# Nanobody variants against ribosomal protein L29

A phenylalanine on a target helix, approached by side chains from two nanobody loops, marked the binding site on 50S ribosomal protein L29 from unclassified Candidatus Peregrinibacteria. All structures and binding outcomes below were computational predictions, and none was measured.

Target sequence: MAESKIKQLVENAAFLTQDQKAKMLRLTAKMTPEKLTQIEQFFENTQRDIADMIRVQNAKRQKITSKNG

Starting nanobody: QVQLQESGGGLVQAGGSLRLSCAASGSDVDAIFEGWYRQAPGKQRELLASILSRGMIAYADSVKDRFTISRDNAKNTVYLQINSLKPEDTAVYYCNSLDFEDHDELELYWGQGTQVTVSS

Folding the sequences together gives this model.
């Protein structure tokens, strides 16, 4: 269950390159349960916050561009 | 192994500015995430600004017009310029990074924090 979650979080992270995604999946497979949980919680919380920030920034840029164009 | 050291906090009057520094020792050039957070007493830690892979920068909406994150790769240091400070910005400010280490290790590092106190 925890492994499946980290796979989804990594694969869905648009800010990672494919090489980075592959490396992360290999390394997380070797982690202790405690470290994996820490990385998972960090990714889940941070990825959610980052995705929201990027979405708001893009919406503002599109609004400005639409008004000027 | 990486150590993060915050500096630049202190007491400042409302309307003032501070430049916070997060100096990394080690291979911080391999960072895939670098962030600045703050935590006020009795509140949850919140993400303020981040530098992501490929140089993407993101800010919390509450601070985007007043705070600027930047990086000096030569010094392995991430900065947070915090302008137009208000009493509600009073908090401990933390930096962190998620890094690939020398031996293909993935490590999450946190600094110890630097206090910012804004007086009215």
């Amino acid at each position: 269950m925890a492994e499946s979650k980290i796979k989804q979080l990594v694969e869905n992270a648009a800010f990672l390159t494919q090489d980075q995604k592959a490396k992360m999946l290999r390394l997380t497979a070797k982690m202790t349960p405690e470290k994996l949980t820490q990385i998972e919680q960090f990714f889940e919380n941070t990825q959610r916050d980052i995705a929201d920030m990027i979405r708001v920034q893009n919406a503002k840029r599109q609004k400005i561009t639409s008004k000027n164009g | 192994q990486v150590q993060l050291q915050e500096s630049g906090g202190g007491l400042v009057q409302a309307g003032g500015s501070l430049r916070l520094s997060c100096a990394a020792s080690g291979s911080d050039v391999d960072a895939i995430f670098e962030g600045w957070y703050r935590q006020a007493p009795g509140k949850q830690r919140e993400l303020l600004a981040s530098i992501l892979s490929r140089g993407m920068i993101a800010y919390a909406d509450s601070v985007k017009d007043r705070f600027t994150i930047s990086r000096d790769n030569a010094k392995n240091t991430v900065y947070l310029q915090i302008n137009s400070l208000k009493p509600e910005d009073t908090a401990v400010y933390y930096c962190n990074s998620l890094d690939f280490e020398d031996h293909d290790e993935l490590e999450l590092y946190w600094g110890q924090g630097t206090q910012v106190t804004v007086s009215s």

Residues were numbered sequentially along each chain, not by an antibody scheme. Every swap was made in the binder, and each variant was compared with the baseline, the best design up to that point.

## R54->S/L98->I/D104->W/E107->Y

R54 hydrogen-bonded to the target's A14 backbone and touched T17, while L98 lay against target F42 and F43. D104 and E107 formed salt bridges with target R26 and K35, respectively. The variant ranked far lower and could not be placed reliably. Losing charged contacts while reshaping a hydrophobic one may have been too disruptive.

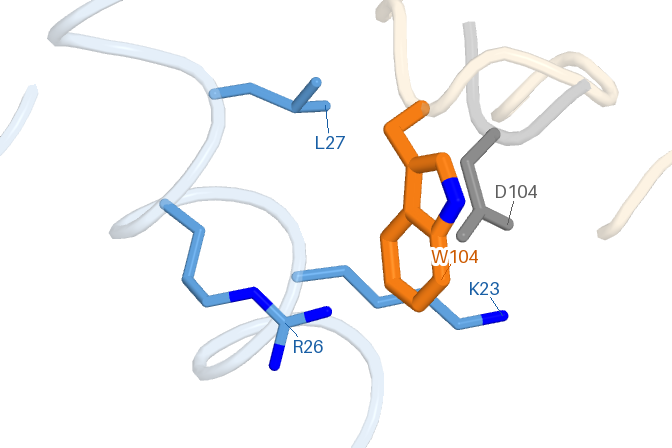
D104->W near target K23, R26 and L27, with the old side chain gray, the new one orange and target residues blue. Here and below, any dashes link polar atoms that lie close in one sampled model; the discussion ignores those that don't recur across predictions.

## A58->N/L106->V

A58 touched target M53. L106 covered target M24, L27 and M31, and its backbone hydrogen-bonded to K35. The calculation favored this pair, which became the baseline. N58 only grazed target M53, while V106 kept its predecessor's contacts except M31. A smaller hydrophobic group apparently sufficed at 106, although the contacts did not explain the gain.

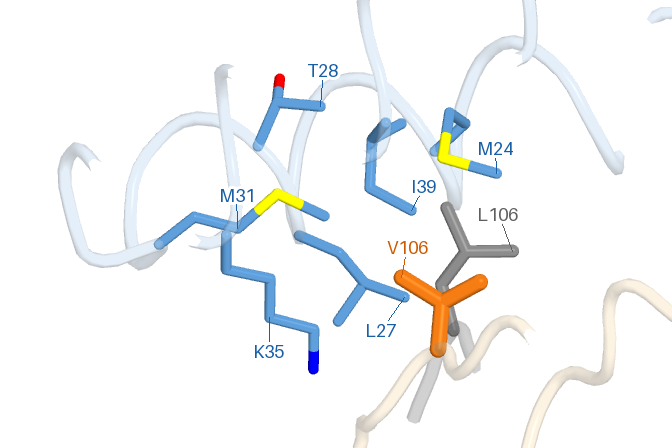
L106->V near target M24, L27, M31 and K35.

## F33->L/L52->F

In CDR1, F33 rested on target F42 and T46; in CDR2, L52 met target F15 and I50. This variant ranked lower. L33 no longer reached target T46, F52 found no new partner, and binder S53 lost a hydrogen bond to the target's F15 backbone. Leucine probably covered the helix less well than a ring.

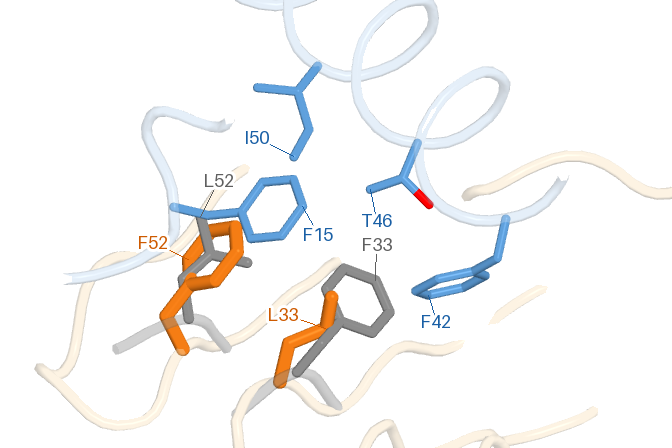
F33->L/L52->F with target F15, F42, T46 and I50.

## F33->M/L52->I/S53->Y/L98->Q

F33 and L98 shared target F42, L52 touched target F15 and I50, and S53 hydrogen-bonded to target Q20 and the F15 backbone. The combination was strongly disfavored, and its binding pose was uncertain. A polar glutamine among phenylalanines and a bulky tyrosine replacing serine were both plausible liabilities.

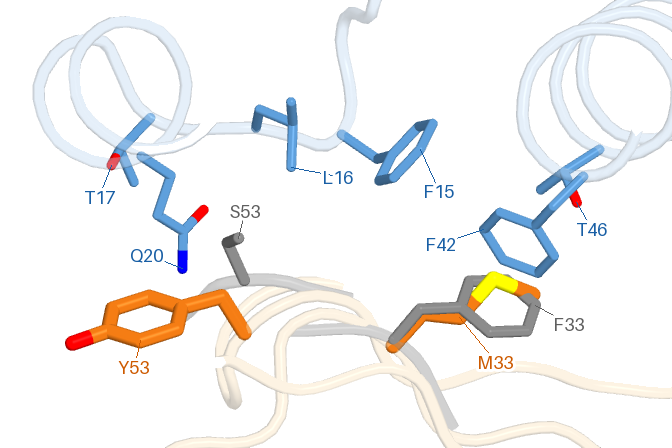
S53->Y/F33->M laid onto the earlier design's pose, near target F15, Q20, F42 and T46.

## S53->T/N58->D/L98->P/F100->Y

S53 bonded to target F15 and Q20, and N58 skimmed target M53. In CDR3, L98 met target F42 and F43, while F100 spanned target Q20, K23, M24 and L27. The ranking fell steeply, and no dependable complex emerged. Proline could have distorted the base of CDR3, though any of the swaps might have contributed.

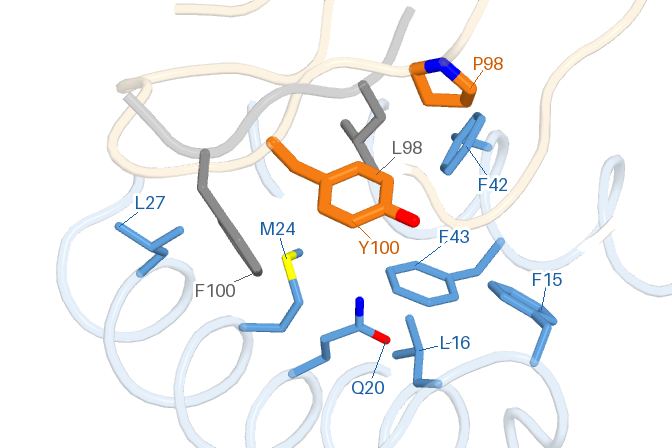
F100->Y/L98->P near target Q20, M24, L27, F42 and F43.

## I32->F/F33->L/Y59->P/D104->E

I32 contacted target L16 and Q20, and F33 target F42 and T46. Y59 brushed target M53, and D104 lay against target L27. The calculation strongly disfavored the variant. E104 gained salt bridges to target R26 and K30, but F32 and L33 both met target F15, L33 left F42 and T46, and binder S53 lost its hydrogen bonds. The new charge pairs seemingly could not offset that rearrangement.

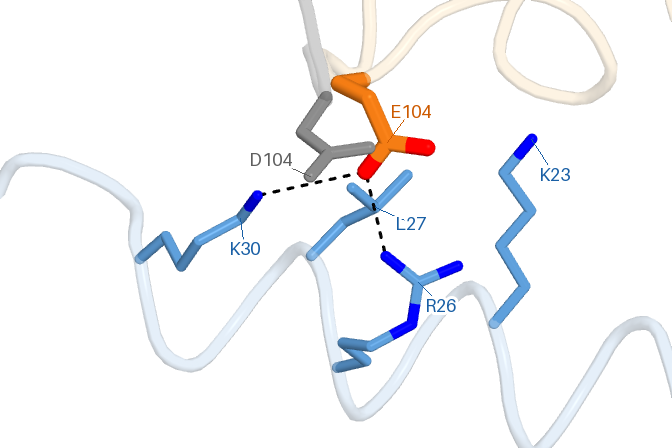
D104->E with target K23, R26, L27 and K30.

## L52->S/M56->R/E105->D/E107->N

L52 touched target F15 and I50, while M56 had no consistent partner. E105 grazed target L27, and E107 paired with target K35. This variant ranked higher and replaced the baseline. D105 took over the salt bridge to target K35, with N107 hydrogen-bonding to the same lysine. S52 retained target F15, R56 reached A14, and binder F33 and N58 gained target F15 and I50, respectively. The smaller serine may have let its neighbors settle closer, but no swap was isolated.

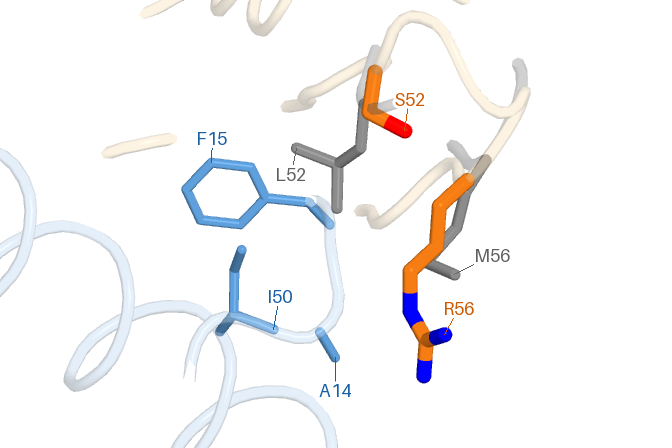
L52->S/M56->R near target A14, F15 and I50.

## F33->Y/S52->G/Y59->R/L108->T

F33 contacted target F15, F42 and T46, while S52 touched target F15, Y59 skimmed M53 and L108 met F42. A lower ranking followed. Y33 and T108 kept the same partners, but G52 and R59 made only glancing contact, and binder I32 lost target L16 and Q20. Looser packing around the target's loop was a possible cause.

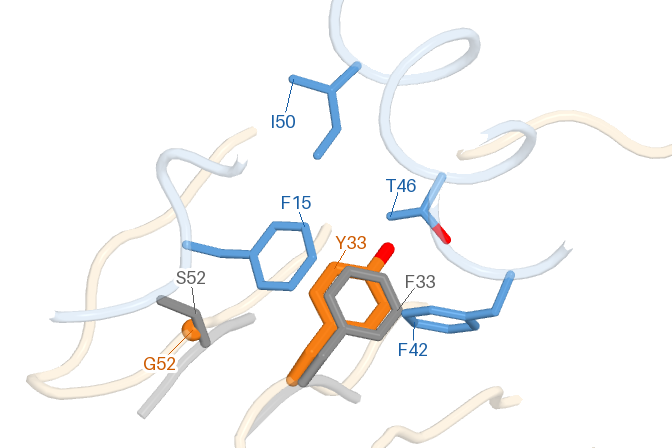
F33->Y/S52->G with target F15, F42, T46 and I50.

## F33->E/F100->M

F33 lay across target F15, F42 and T46, and F100 along target Q20, K23, M24 and L27. Replacing both rings was disfavored. E33 lost target T46 and put a charge beside phenylalanines, while M100 retained only target K23 and M24. Reduced nonpolar coverage probably contributed.

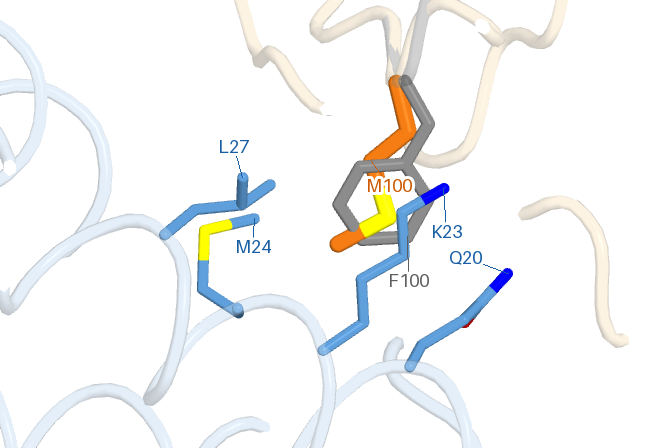
F100->M beside target Q20, K23, M24 and L27.

## F33->Y/R54->E/V106->A/N107->D

F33 covered target F15, F42 and T46, and R54 bonded to the target backbone at A14 and L16. V106 touched target M24 and L27, and N107 bonded to target K35. The ranking was essentially unchanged, so the baseline stayed. Y33 preserved the ring's contacts, E54 lost the backbone bonds, and A106 lost target L27. A salt bridge from D107 to target K35 may have compensated.

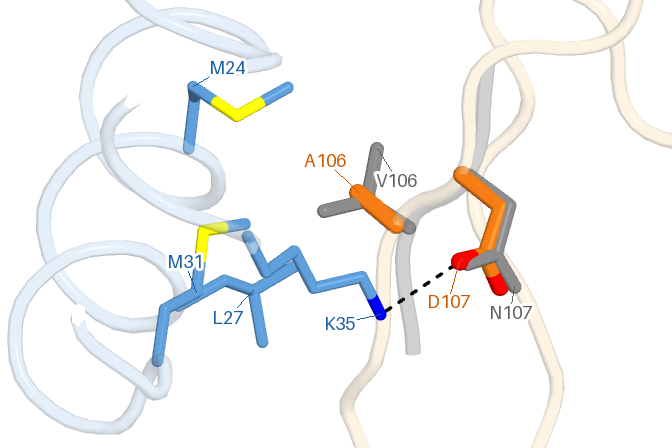
V106->A/N107->D near target M24, L27, M31 and K35.

## S52->P/F100->I

S52 sat against target F15, and F100 against target Q20, K23, M24 and L27. The pair ranked below the baseline. P52 still touched target F15, but I100 fell short of Q20, and binder N58 lost target I50. Either the shorter reach of isoleucine or the rigidity of proline could have been responsible.

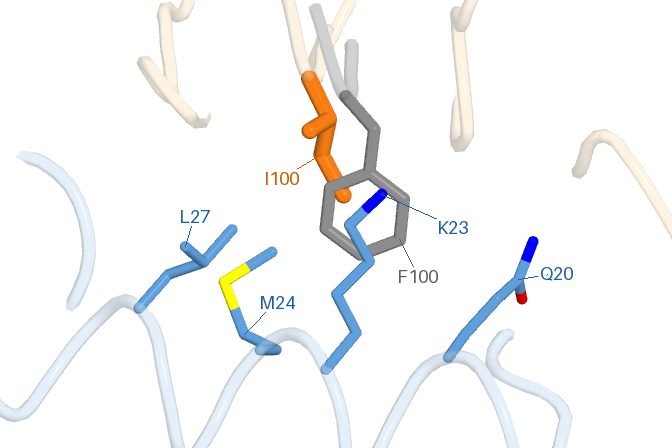
F100->I beside target Q20, K23, M24 and L27.

## D99->I/H103->D

Neither D99 nor H103 in CDR3 contacted the target consistently. The variant ranked about level with the baseline, which was retained. The replacements also stayed off the target, suggesting that these positions contributed little directly.

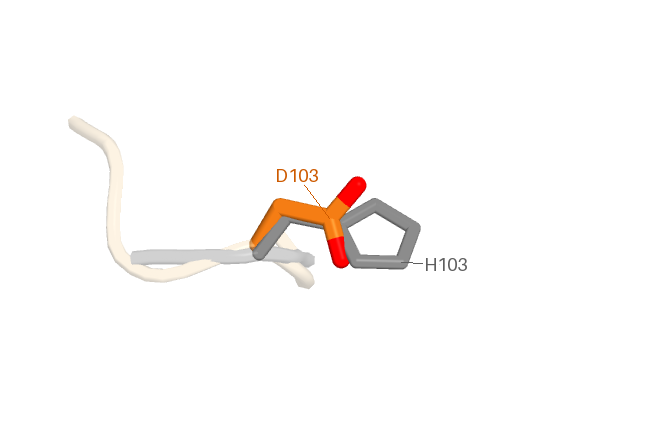
H103->D, with no target residue close enough to be drawn.

## N58->F/D105->E/N107->E/L108->M

N58 touched target I50, D105 and N107 shared target K35, and L108 met target F42. These swaps ranked much lower. F58 added target I54 and M108 added Q38, while E107 paired with target K35 and E105 only brushed it. Binder K64 also approached the like-charged target K60. That repulsion and the altered arrangement around K35 may have mattered, but the contacts did not fully explain so large a drop.

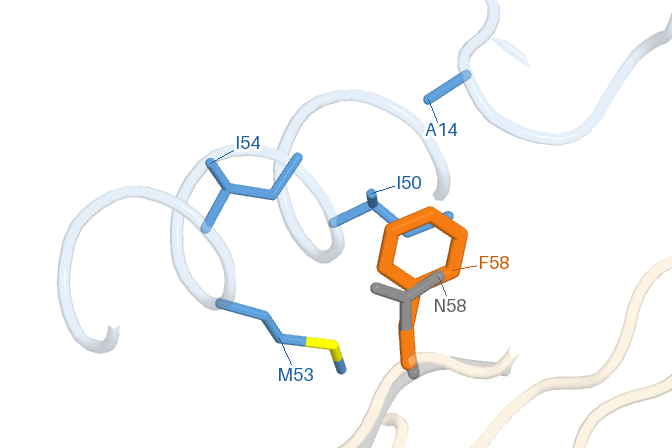
N58->F near target A14, I50, M53 and I54.

## S50->T/S53->N/Y59->W/V106->S

S50 and Y59 lightly touched target I50 and M53, respectively. S53 bonded to target Q20, and V106 lay on target M24 and L27. The variant was heavily disfavored and had no well-defined pose. Larger CDR2 side chains may have crowded the interface, while serine at 106 offered little nonpolar surface.

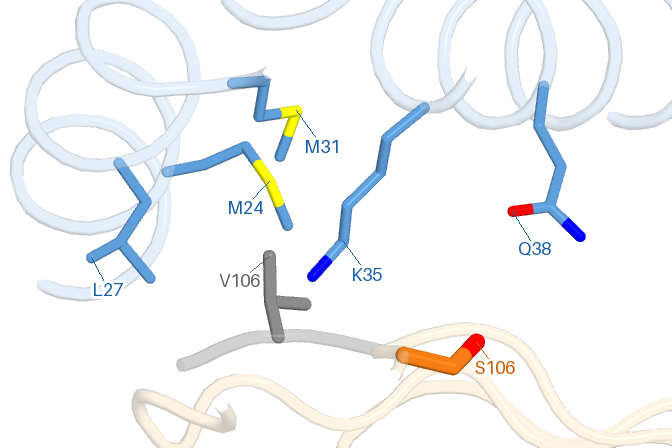
V106->S laid onto the earlier design's pose, near target M24, L27, M31 and K35.

## S50->L/L98->Y

S50 grazed target I50, and L98 nestled against target F42 and F43. Enlarging both sent the ranking far lower and left the binder's placement unresolved. Steric crowding at either position was a reasonable explanation.

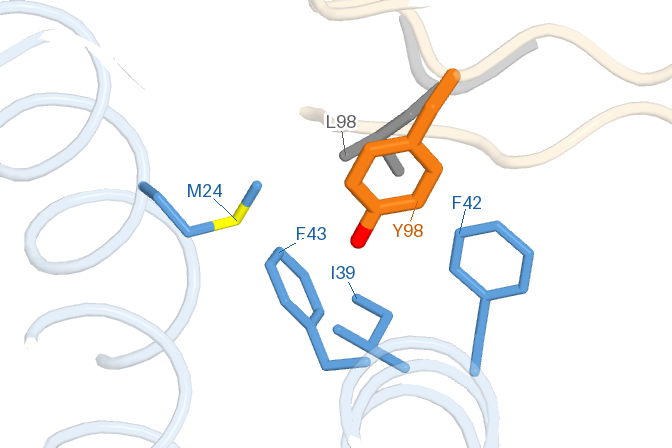
L98->Y near target M24, I39, F42 and F43.

## L98->T/N107->D

L98 contacted target F42 and F43, while N107 hydrogen-bonded to target K35. The calculation disfavored the pair by a wide margin and found no reliable pose. Because N107->D had been tolerated in an earlier combination, L98->T was the likelier cause: threonine is shorter and more polar than leucine.

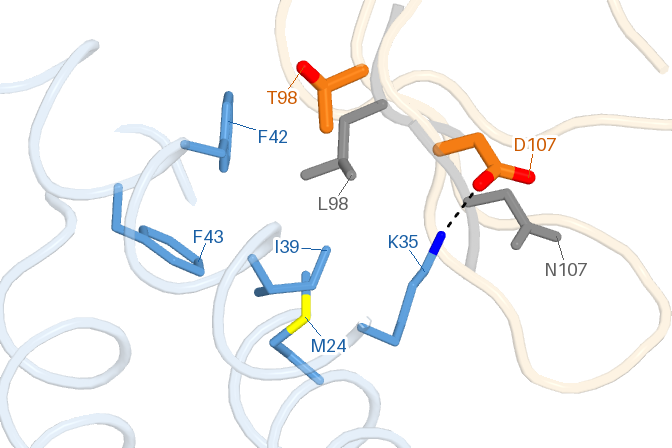
L98->T/N107->D near target K35, I39, F42 and F43.

## S52->N/R56->P/D104->A/V106->M

S52 and R56 touched target F15 and A14, respectively. D104 skimmed target L27, and V106 covered target M24 and L27. The result ranked far below the baseline. N52 gained hydrogen bonds to target Q20 and the F15 backbone, and M106 reached M31, whereas P56 lost contact. These changes did not account for the decline, although proline might have strained CDR2.

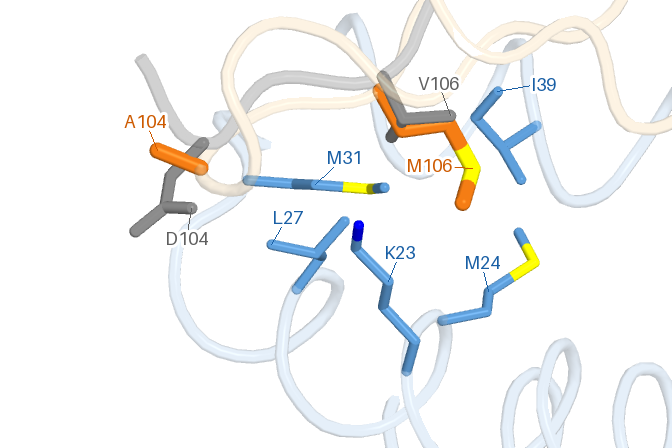
V106->M/D104->A near target K23, M24, L27 and M31.

## S52->M/S53->F/Y59->F/F100->G

S52 touched target F15, S53 bonded to Q20, and Y59 brushed M53. F100 covered the target helix from Q20 to L27. This set was strongly disfavored. M52 added target I50, and F53 traded its hydrogen bond for packing on target F15, L16 and T17. G100 made only a backbone bond to target K23, and binder I32 lost its partners. Extra CDR2 bulk apparently could not replace the missing ring.

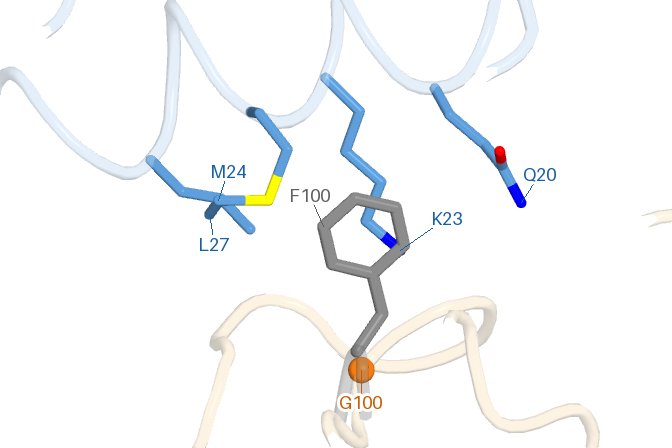
F100->G beside target Q20, K23, M24 and L27.

## Y59->W/L98->T/D104->S/L108->P

Y59 and D104 lightly contacted target M53 and L27, respectively. L98 and L108 both met target F42, with L98 also reaching F43. The variant ranked far lower, without a credible docked arrangement. Removing both leucines probably undermined the packing on these target phenylalanines.

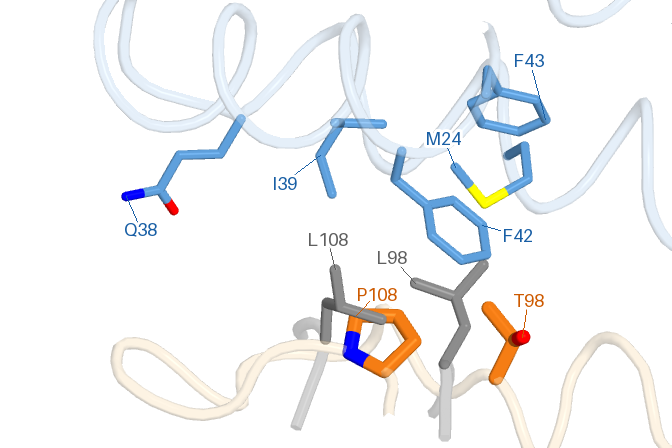
L98->T/L108->P near target Q38, I39, F42 and F43.

## The final design and the target's preferences

The best design carried L52->S/M56->R/A58->N/E105->D/L106->V/E107->N. It ranked far higher than the starting nanobody, and its interface was predicted with confidence.

Final nanobody: QVQLQESGGGLVQAGGSLRLSCAASGSDVDAIFEGWYRQAPGKQRELLASISSRGRINYADSVKDRFTISRDNAKNTVYLQINSLKPEDTAVYYCNSLDFEDHDDVNLYWGQGTQVTVSS

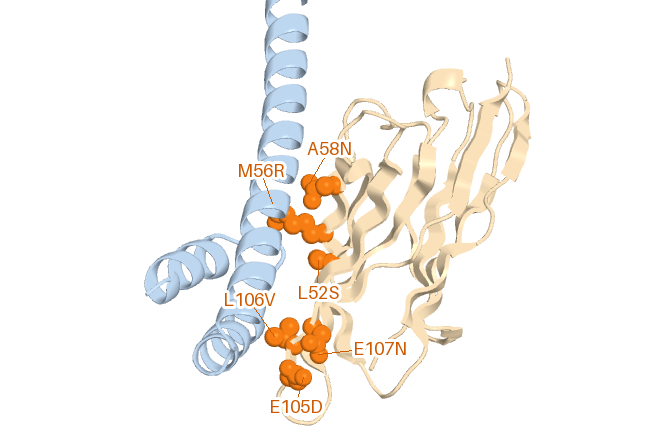
The final complex, with the target pale blue, the binder pale orange and side chains that differ from the start as orange spheres.

The predictions favored a hydrophobic center, with binder L98 against target F42 and F43, supported by L108. Every variant that replaced L98, even with isoleucine, lost a reliable pose, though other swaps always accompanied it. Aromatic rings were preferred on either side: phenylalanine, or possibly tyrosine, at binder 33 over target F15, F42 and T46, and binder F100 along target Q20 to L27.

Around this center, the calculation favored serines at binder 52 and 53 beside target F15 and Q20, and a compact nonpolar residue at 106 against target M24 and L27. Target K35 was well served by binder D105 with asparagine or aspartate at 107. Binder R54 bonded to the target's loop backbone but appeared replaceable, and D61 paired with target K60 without being varied.

Combinations that removed either ring, enlarged binder 50 or 53, or introduced proline at the interface were disfavored. Additional contacts alone did not ensure stronger predicted binding.